# Mutations in a minibinder against an archaeal HEPN domain-containing protein

The target is a HEPN domain-containing protein from Archaea.

Target sequence: MVNTRAVTPSLHQNYLQKAQECFASAQDAFAKNHWNSCVINAVYSGISAEYALTVFHLSQRCIGERHNEVLQLIRQIKVLPGMDLNKKIQQLSSLLGLKNQAEYEEKLITSNEADLALKHAERFLDWAKELTR

Starting minibinder sequence: KKKKGDMTPEELIKEEIVEEMAKAYSIIENIYYDVSSGLYEIIMKLSSAGDPLAKKVKKIENFVDDNFDKIEKAYIDFMLSQ

Predicted complex (target, then binder):
């Protein structure tokens, strides 16, 4: 069972704002060739967008930062017929591996890795905005 | 909401169209994510090796993403208008 906090659904807009701010920071970092910082901020943008989704659809968010718990919560969201939410979340989960590399591992993030992270974070944020209207 | 016995012929046809659109979209979505996953792995391996081919493969991945995003947007707009 996942530990969650109840949140008024309209407050999802605050999580979208946080996600947008983190994404803007990732764009700025990318423009400065700060690849590691770009990935870190892109992933935070994605996590905030996930909170917007669960707050809007489920009136709650996960307590803590473990993405596996977010995945369990997000699986409860009902999207349009034919759409598989797990596919989108799996794509976002790939960025968590890059974030771990950017924060803890000795190898530096490459420009191609940062560019992919930025693109996937943007797409996820746009999608989250579309499904919380 | 309505049972099939209460629906007009026009309502039954529309419901069938929506069901077929959902099936078609699911197929496209599955294909997209399989392709995207494969391209992502290729880009990561090439980037790790410092191979300049990574940029060319990334252009293909961008093209695939952009076109799927258009398809997804059109599908969402269609389904929400129903």
């Amino acid at each position: 069972m996942v530990n969650t906090r109840a949140v008024t659904p309209s407050l999802h807009q605050n999580y979208l704002q946080k996600a947008q701010e983190c994404f803007a920071s990732a764009q700025d970092a990318f423009a400065k060739n700060h690849w590691n910082s770009c990935v870190i901020n892109a992933v935070y943008s994605g996590i905030s967008a996930e909170y917007a989704l669960t707050v809007f659809h489920l009136s709650q968010r996960c307590i803590g930062e473990r993405h596996n718990e977010v995945l369990q919560l997000i699986r409860q969201i009902k999207v349009l017929p034919g759409m598989d939410l797990n596919k989108k979340i799996q794509q976002l989960s790939s960025l968590l591996g890059l974030k771990n590399q950017a924060e803890y591992e000795e190898k530096l993030i490459t420009s191609n890795e940062a560019d992919l992270a930025l693109k996937h974070a943007e797409r996820f944020l746009d999608w989250a905005k579309e499904l919380t209207r | 909401k309505k049972k099939k016995g209460d629906m007009t012929p026009e309502e039954l046809i529309k419901e069938e169209i929506v069901e077929e659109m959902a099936k078609a979209y699911s197929i496209i979505e599955n294909i997209y994510y399989d392709v995207s996953s494969g391209l992502y792995e290729i880009i990561m391996k090439l980037s790790s090796a410092g191979d300049p081919l990574a940029k060319k493969v990334k252009k293909i991945e961008n093209f695939v993403d952009d076109n799927f995003d258009k398809i997804e947007k059109a599908y969402i707009d269609f389904m929400l208008s129903q």

All structures are predicted, and each outcome reflects a computed interface score rather than a measurement.

## Trial 1: Ser26→Thr and Glu29→Tyr

In the binder's first helix, Ser26 rests against target Gly82, while Glu29 contacts target Met83 and Asp84 and hydrogen-bonds to the latter's backbone. The double mutant is inferior by the score, so the starting design remains the incumbent. Thr26 only grazes Gly82, and Tyr29 lies against target Asp84 and Lys87 without the backbone bond. That loss may matter, although neither mutation is tested alone.

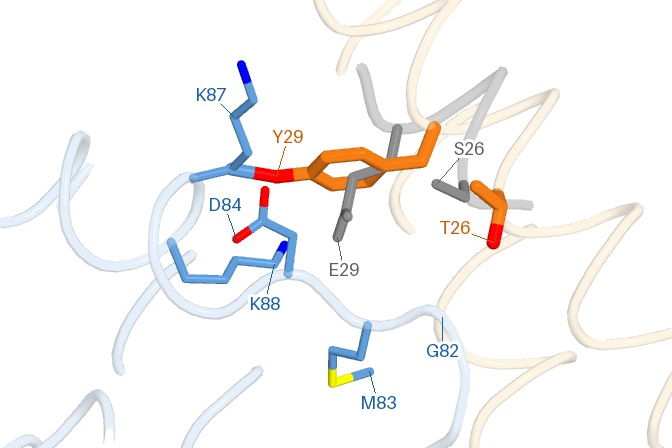
Ser26→Thr and Glu29→Tyr, with old side chains gray, new ones orange, and target Gly82, Met83, Asp84, Lys87 and Lys88 blue. Dashes in these pictures mark polar contacts in a single prediction; the discussion ignores those that don't recur across predictions.

## Trial 2: Asn62→Asp and Tyr75→Phe

In the second helix, binder Asn62 hydrogen-bonds to target Lys119, and binder Tyr75 touches target Met83 and bonds to the backbone of target Pro81. Predicted binding is greatly reduced, and the binder cannot be placed reliably. Removing the tyrosine hydroxyl is a plausible cause, but the new aspartate could also contribute.

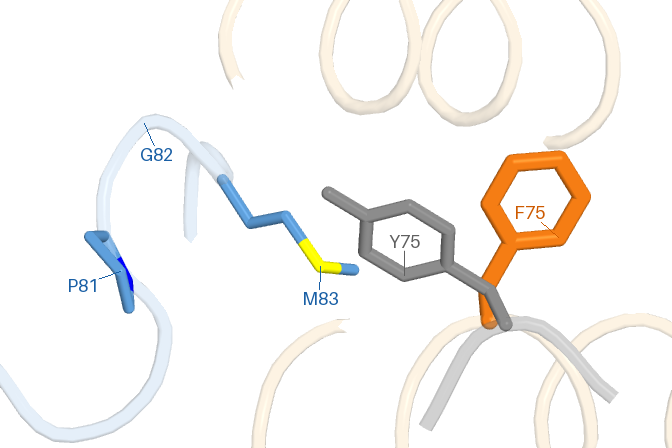
Tyr75→Phe beside target Pro81, Gly82 and Met83.

## Trial 3: Asp77→Asn

Asp77, in the binder's second helix, sits near the similarly charged target Glu130. Neutralizing it leaves predicted binding essentially unchanged. Asn77 makes no persistent contact, which suggests that the apparent repulsion costs little.

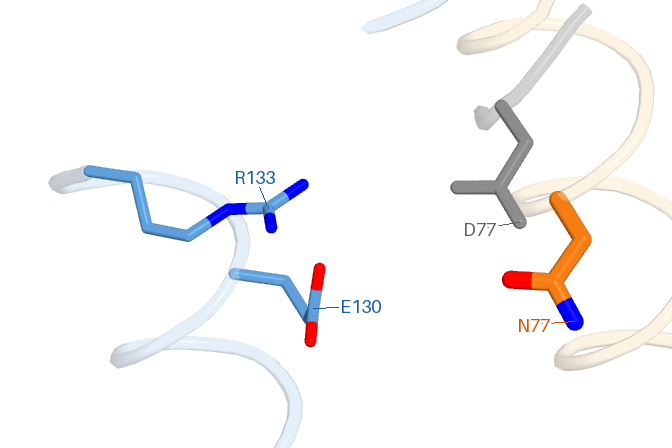
Asp77→Asn with target Glu130 and Arg133.

## Trial 4: Ser36→Gln and Lys73→Asn

Binder Ser36, in the first helix, hydrogen-bonds to target Gln91. Lys73, in the second, forms a salt bridge with target Glu130 but also lies near target Arg133. Together the mutations reduce predicted binding. Gln36 merely brushes target Leu116 and His120, and Asn73 hardly reaches Glu130. Losing either the hydrogen bond or the salt bridge could account for the decline.

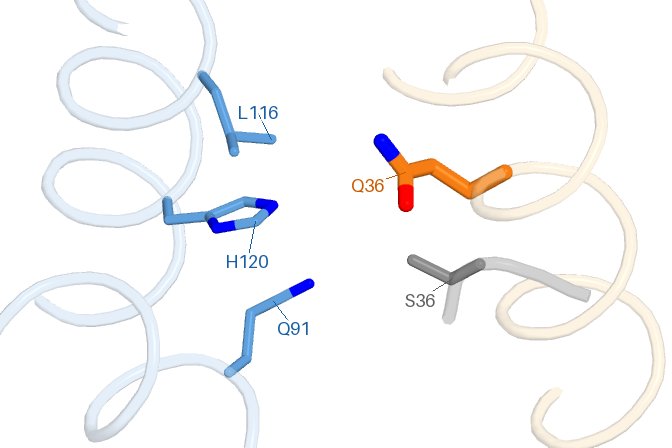
Ser36→Gln among target Gln91, Leu116 and His120.

## Trial 5: Leu80→Glu

The binder's Leu80, late in the second helix, makes only glancing contact with the target's Leu80 and Arg133. The glutamate variant is far inferior by the score, with no dependable binding arrangement. Such sparse contacts do not explain so large an effect, though a charge may be unwelcome beside the target's leucine.

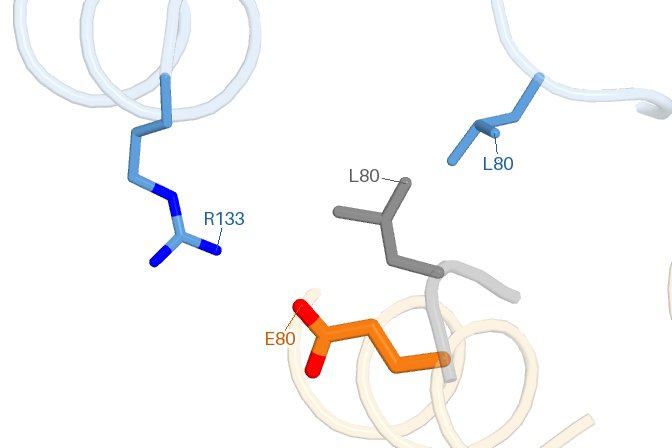
Binder Leu80→Glu, overlaid on the incumbent's pose, near target Leu80 and Arg133.

## Trial 6: Tyr25→Asp

From the binder's first helix, Tyr25 lies against Gly82 and Met83 in a target loop. The mutation sharply reduces predicted binding, and the model finds no convincing complex. A short, charged side chain probably cannot replace the broad surface that the ring offers this loop.

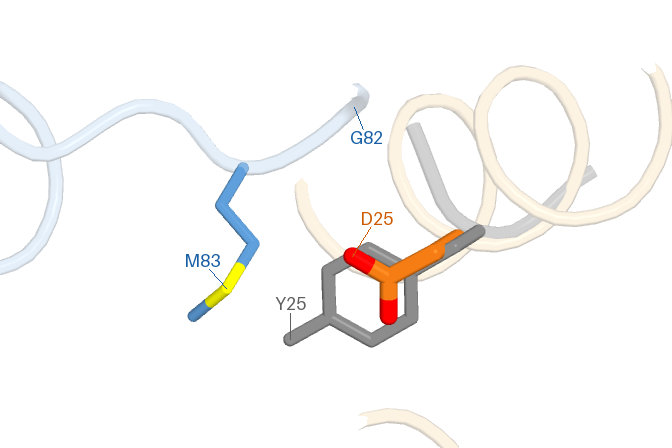
Tyr25→Asp, superimposed on the incumbent's pose, with target Gly82 and Met83.

## Trial 7: Asn62→Tyr

Binder Asn62 hydrogen-bonds to target Lys119 through both its backbone and its side chain. With tyrosine here, the design is about level with the incumbent. Tyr62 leans on Lys119 and hydrogen-bonds to target Asp115, so the new interactions appear to offset those lost. The mutation is not retained.

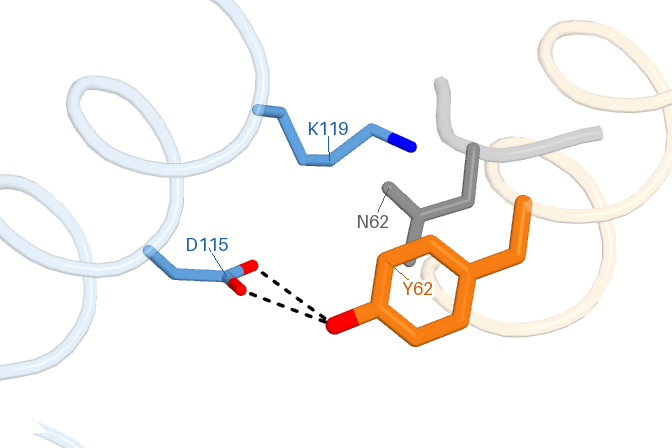
Asn62→Tyr next to target Asp115 and Lys119.

## Trial 8: Glu61→Arg and Met79→Arg

On the binder's second helix, Glu61 hydrogen-bonds to target His120, and Met79 nestles against target Leu80 and Pro81. The pair of arginines proves far inferior by the score, leaving the binder's placement uncertain. One would bring positive charge near target Lys119 and the other would put it on a nonpolar patch, so either could be responsible.

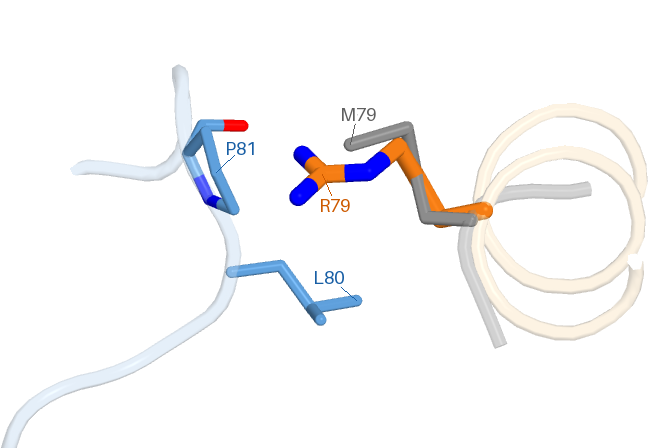
Met79→Arg, laid over the incumbent's pose, beside target Leu80 and Pro81.

## Trial 9: Phe68→Asp

Phe68, in the binder's second helix, lightly touches target Lys88 and Arg123. Predicted binding shows little change with aspartate, and the incumbent stands. Asp68 forms salt bridges with target Lys87 and Arg123, but binder Tyr25 and Glu29 lose some of their hold on the target loop. These changes may cancel.

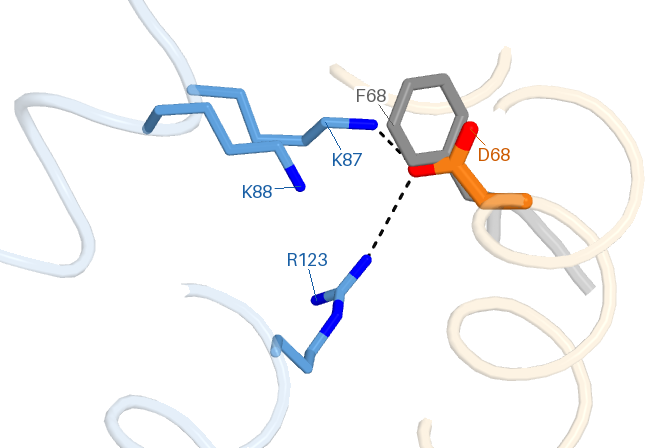
Phe68→Asp with target Lys87, Lys88 and Arg123.

## Trial 10: Tyr75→Trp and Asp77→Asn

Binder Tyr75 engages target Met83 and the Pro81 backbone, while binder Asp77 neighbours target Glu130. This combination is inferior by the score. Trp75 preserves the tyrosine's contacts and Asn77 skims Glu130, but binder Tyr33 no longer packs against target Lys88, and binder Ser36 loses its bond to target Gln91. Because Asp77→Asn alone is neutral, tryptophan is the likelier cause, perhaps through its bulk.

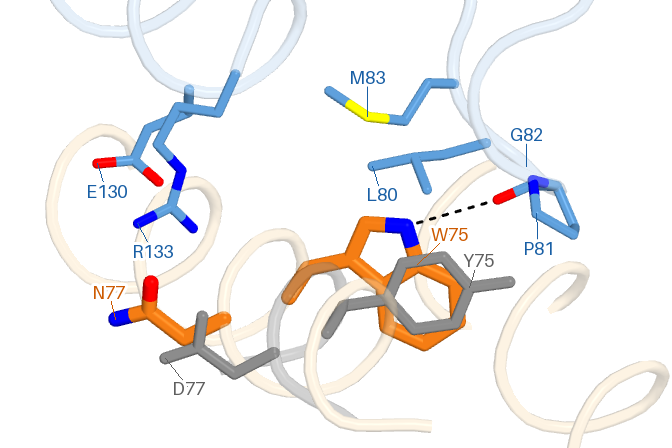
Tyr75→Trp and Asp77→Asn with target Leu80 through Met83, Glu130 and Arg133.

## Trial 11: Tyr75→Ile

Here binder Tyr75, the partner of target Pro81 and Met83, is mutated alone. Predicted binding is reduced. Ile75 has no lasting contact, and the binder shifts, taking its Tyr25 and Ser26 off target Gly82. Hydrophobicity alone seems insufficient without the tyrosine's reach and hydrogen bond.

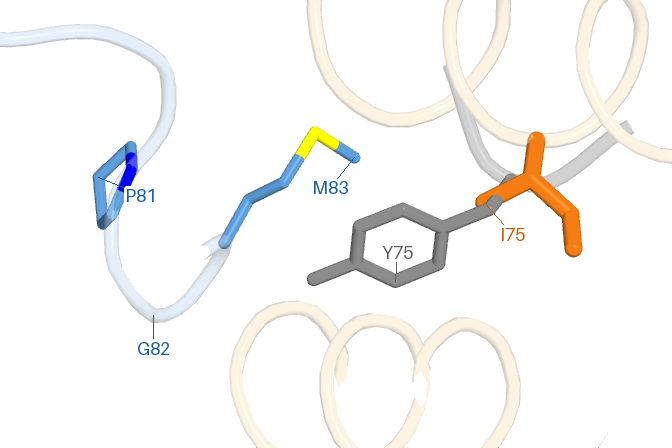
Tyr75→Ile near target Pro81, Gly82 and Met83.

## Trial 12: Glu41→Ala

Glu41 belongs to the binder's first helix and has no consistent target partner. The score scarcely distinguishes the alanine variant from the incumbent, which is kept. Ala41 also stays clear of the target, as expected of a position outside the interface.

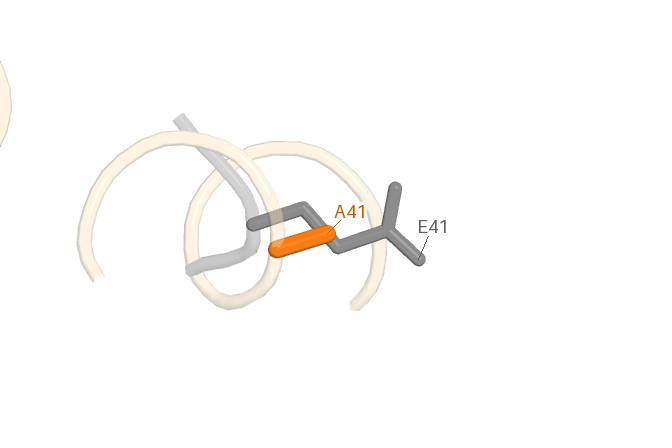
Glu41→Ala, with no target residue near enough to show.

## Trial 13: Ala22→Leu

Ala22, in the binder's first helix, sits against target Pro81. Enlarging it to leucine reduces predicted binding. Leu22 reaches both Pro81 and target Gly82, while binder Ser26 loses its own contact with Gly82. The larger side chain may crowd a place where helix and loop already fit closely.

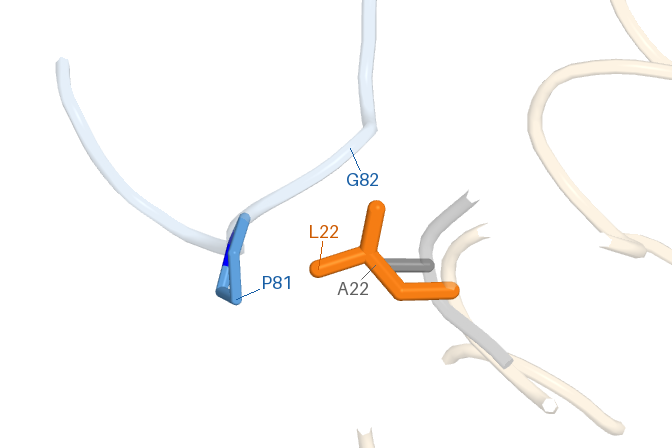
Ala22→Leu against target Pro81 and Gly82.

## Trial 14: Met79→Tyr

Binder Met79 covers target Leu80 and Pro81. The tyrosine variant is superior by the score and replaces the starting design as the incumbent. Tyr79 keeps the same partners, binder Tyr75 exchanges target Met83 for target Leu80, and binder Asn30 gains a hydrogen bond to target Lys87. A flat ring probably fits this nonpolar patch better than a flexible methionine, since aromatic rings often stack well on proline.

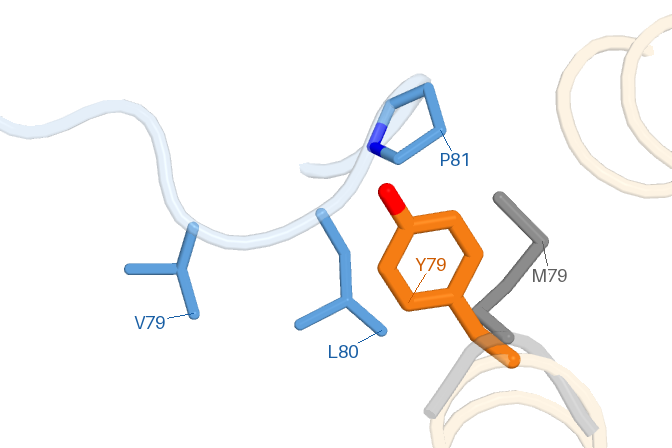
Met79→Tyr with target Val79, Leu80 and Pro81.

## Trial 15: Asp6→Glu

Asp6 lies in a loop near the binder's amino terminus, with no regular contact with the target. Predicted binding is effectively unchanged by the mutation, which is not carried forward. Glu6 keeps the charge and likewise finds no partner.

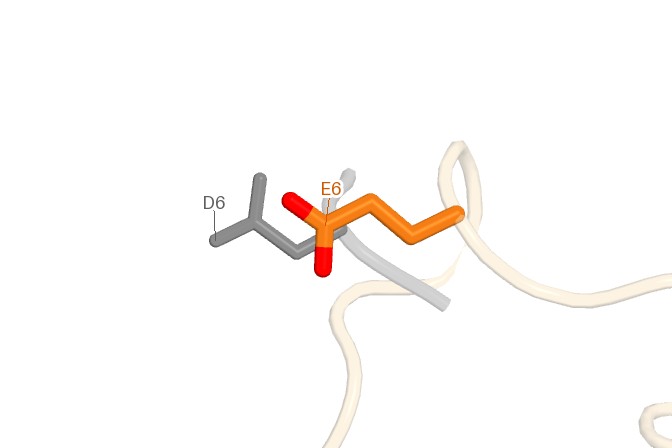
Asp6→Glu, with no target residue within drawing range.

## Trial 16: Tyr75→Asp

In the incumbent, binder Tyr75 touches target Leu80 and hydrogen-bonds to the backbone of target Pro81. Aspartate brings a large reduction in predicted binding, and no trustworthy docking emerges. It lacks the ring and, when charged, cannot donate a hydrogen bond, so it probably forfeits both interactions.

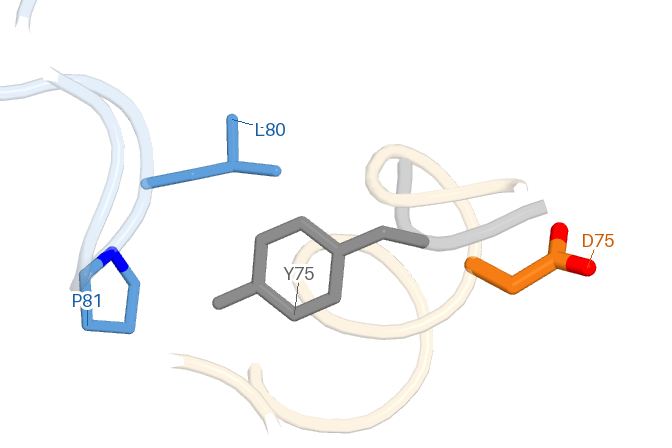
Tyr75→Asp, placed on the incumbent's pose, with target Leu80 and Pro81.

## Trial 17: Tyr32→Arg

Tyr32, in the binder's first helix, hydrogen-bonds to target Gln91 and Arg123. By the score, the arginine variant is far inferior. Arg32 ends up near the positive charges of target Lys88 and Arg123, and binder Tyr25, Tyr33 and Ser36 lose contacts along the same helix. Electrostatic repulsion is a likely explanation.

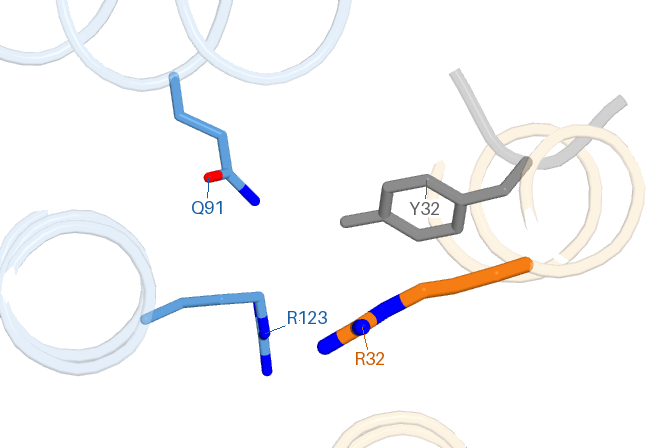
Tyr32→Arg beside target Gln91 and Arg123.

## Trial 18: Ser47→Arg and Asp69→Ala

Ser47, in the incumbent's first helix, touches target Thr110 and Glu113, while Asp69, in its second, forms a salt bridge with target Arg123. Predicted binding is improved, and both mutations join Tyr79 in the new incumbent.

Arg47 hydrogen-bonds to target Asn112 and pairs its charge with target Asp115, whereas Ala69 only grazes target Arg123 and Asp126. The binder also repositions, bringing its Ser36 and Glu61 to target Lys119. The new salt bridge may drive the gain, but alanine could help by permitting the shift, and their effects cannot be separated.

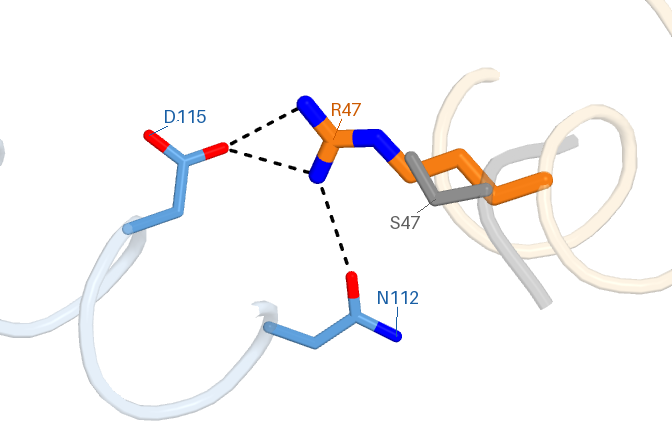
Ser47→Arg with target Asn112 and Asp115, the previous binder overlaid on the new pose.

## Trial 19: Asp65→Ser

Asp65, in the binder's second helix, forms a salt bridge with target Lys119 and rests against target Arg123. The serine variant is superior by the score and becomes the incumbent. Ser65 touches Lys119 and hydrogen-bonds to Arg123. Binder Ser36 releases Lys119, while binder Tyr40 gains contact with it and a hydrogen bond to target Asp115. The smaller side chain may let the surfaces settle together enough to outweigh the lost salt bridge.

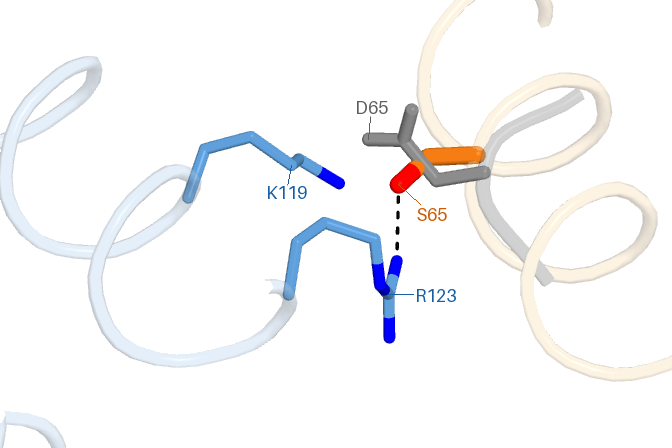
Asp65→Ser with target Lys119 and Arg123.

## The design with Ser47→Arg, Asp65→Ser, Asp69→Ala and Met79→Tyr

The best design overall carries these four mutations. It is far superior to the starting design by the score, and its interface is predicted with confidence.

Final sequence: KKKKGDMTPEELIKEEIVEEMAKAYSIIENIYYDVSSGLYEIIMKLRSAGDPLAKKVKKIENFVSDNFAKIEKAYIDFYLSQ

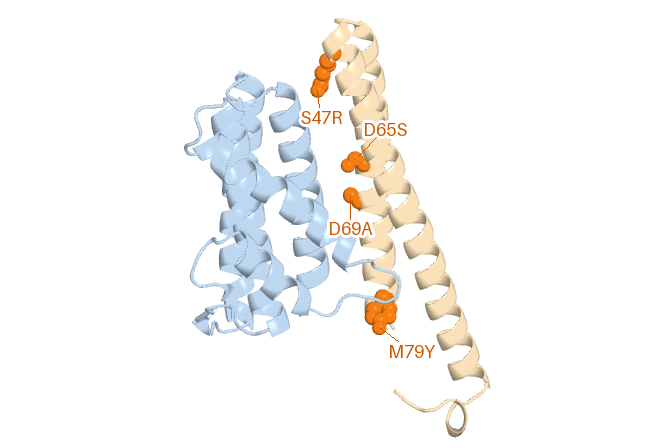
The final complex, with the target pale blue, the binder pale orange and the mutated side chains as orange spheres.

## What the predictions favour against this target

Around the target loop from Leu80 to Asp84, the predictions favour tyrosines at binder positions 25, 75 and 79, supported by nonpolar Ile76. Position 75 appears to need both the size and the hydrogen bond of tyrosine, as every variant replacing it is inferior. A small residue suits binder position 22, and binder Ser26 and Glu29 are best left as a pair.

Along the target helices, the favoured binder keeps Tyr32 against target Arg123, Tyr33 against target Lys87 and Gln91, and Tyr40 against target Leu116. Its Glu61, Glu72 and Lys73 complement target Lys119, Lys88 and Glu130, respectively. Binder Arg47, tested only alongside Ala69, joins binder Lys58 at target Asp115. Salt bridges do not guarantee better predicted binding, however: small, polar serine is preferred at binder position 65, and aspartate at 68 brings no net gain.

Above all, the predictions argue against charged side chains at binder positions 25, 75 and 80, and possibly 79, which face the largely nonpolar stretch of the target loop, and against positive charge at binder position 32, beside target Lys88 and Arg123.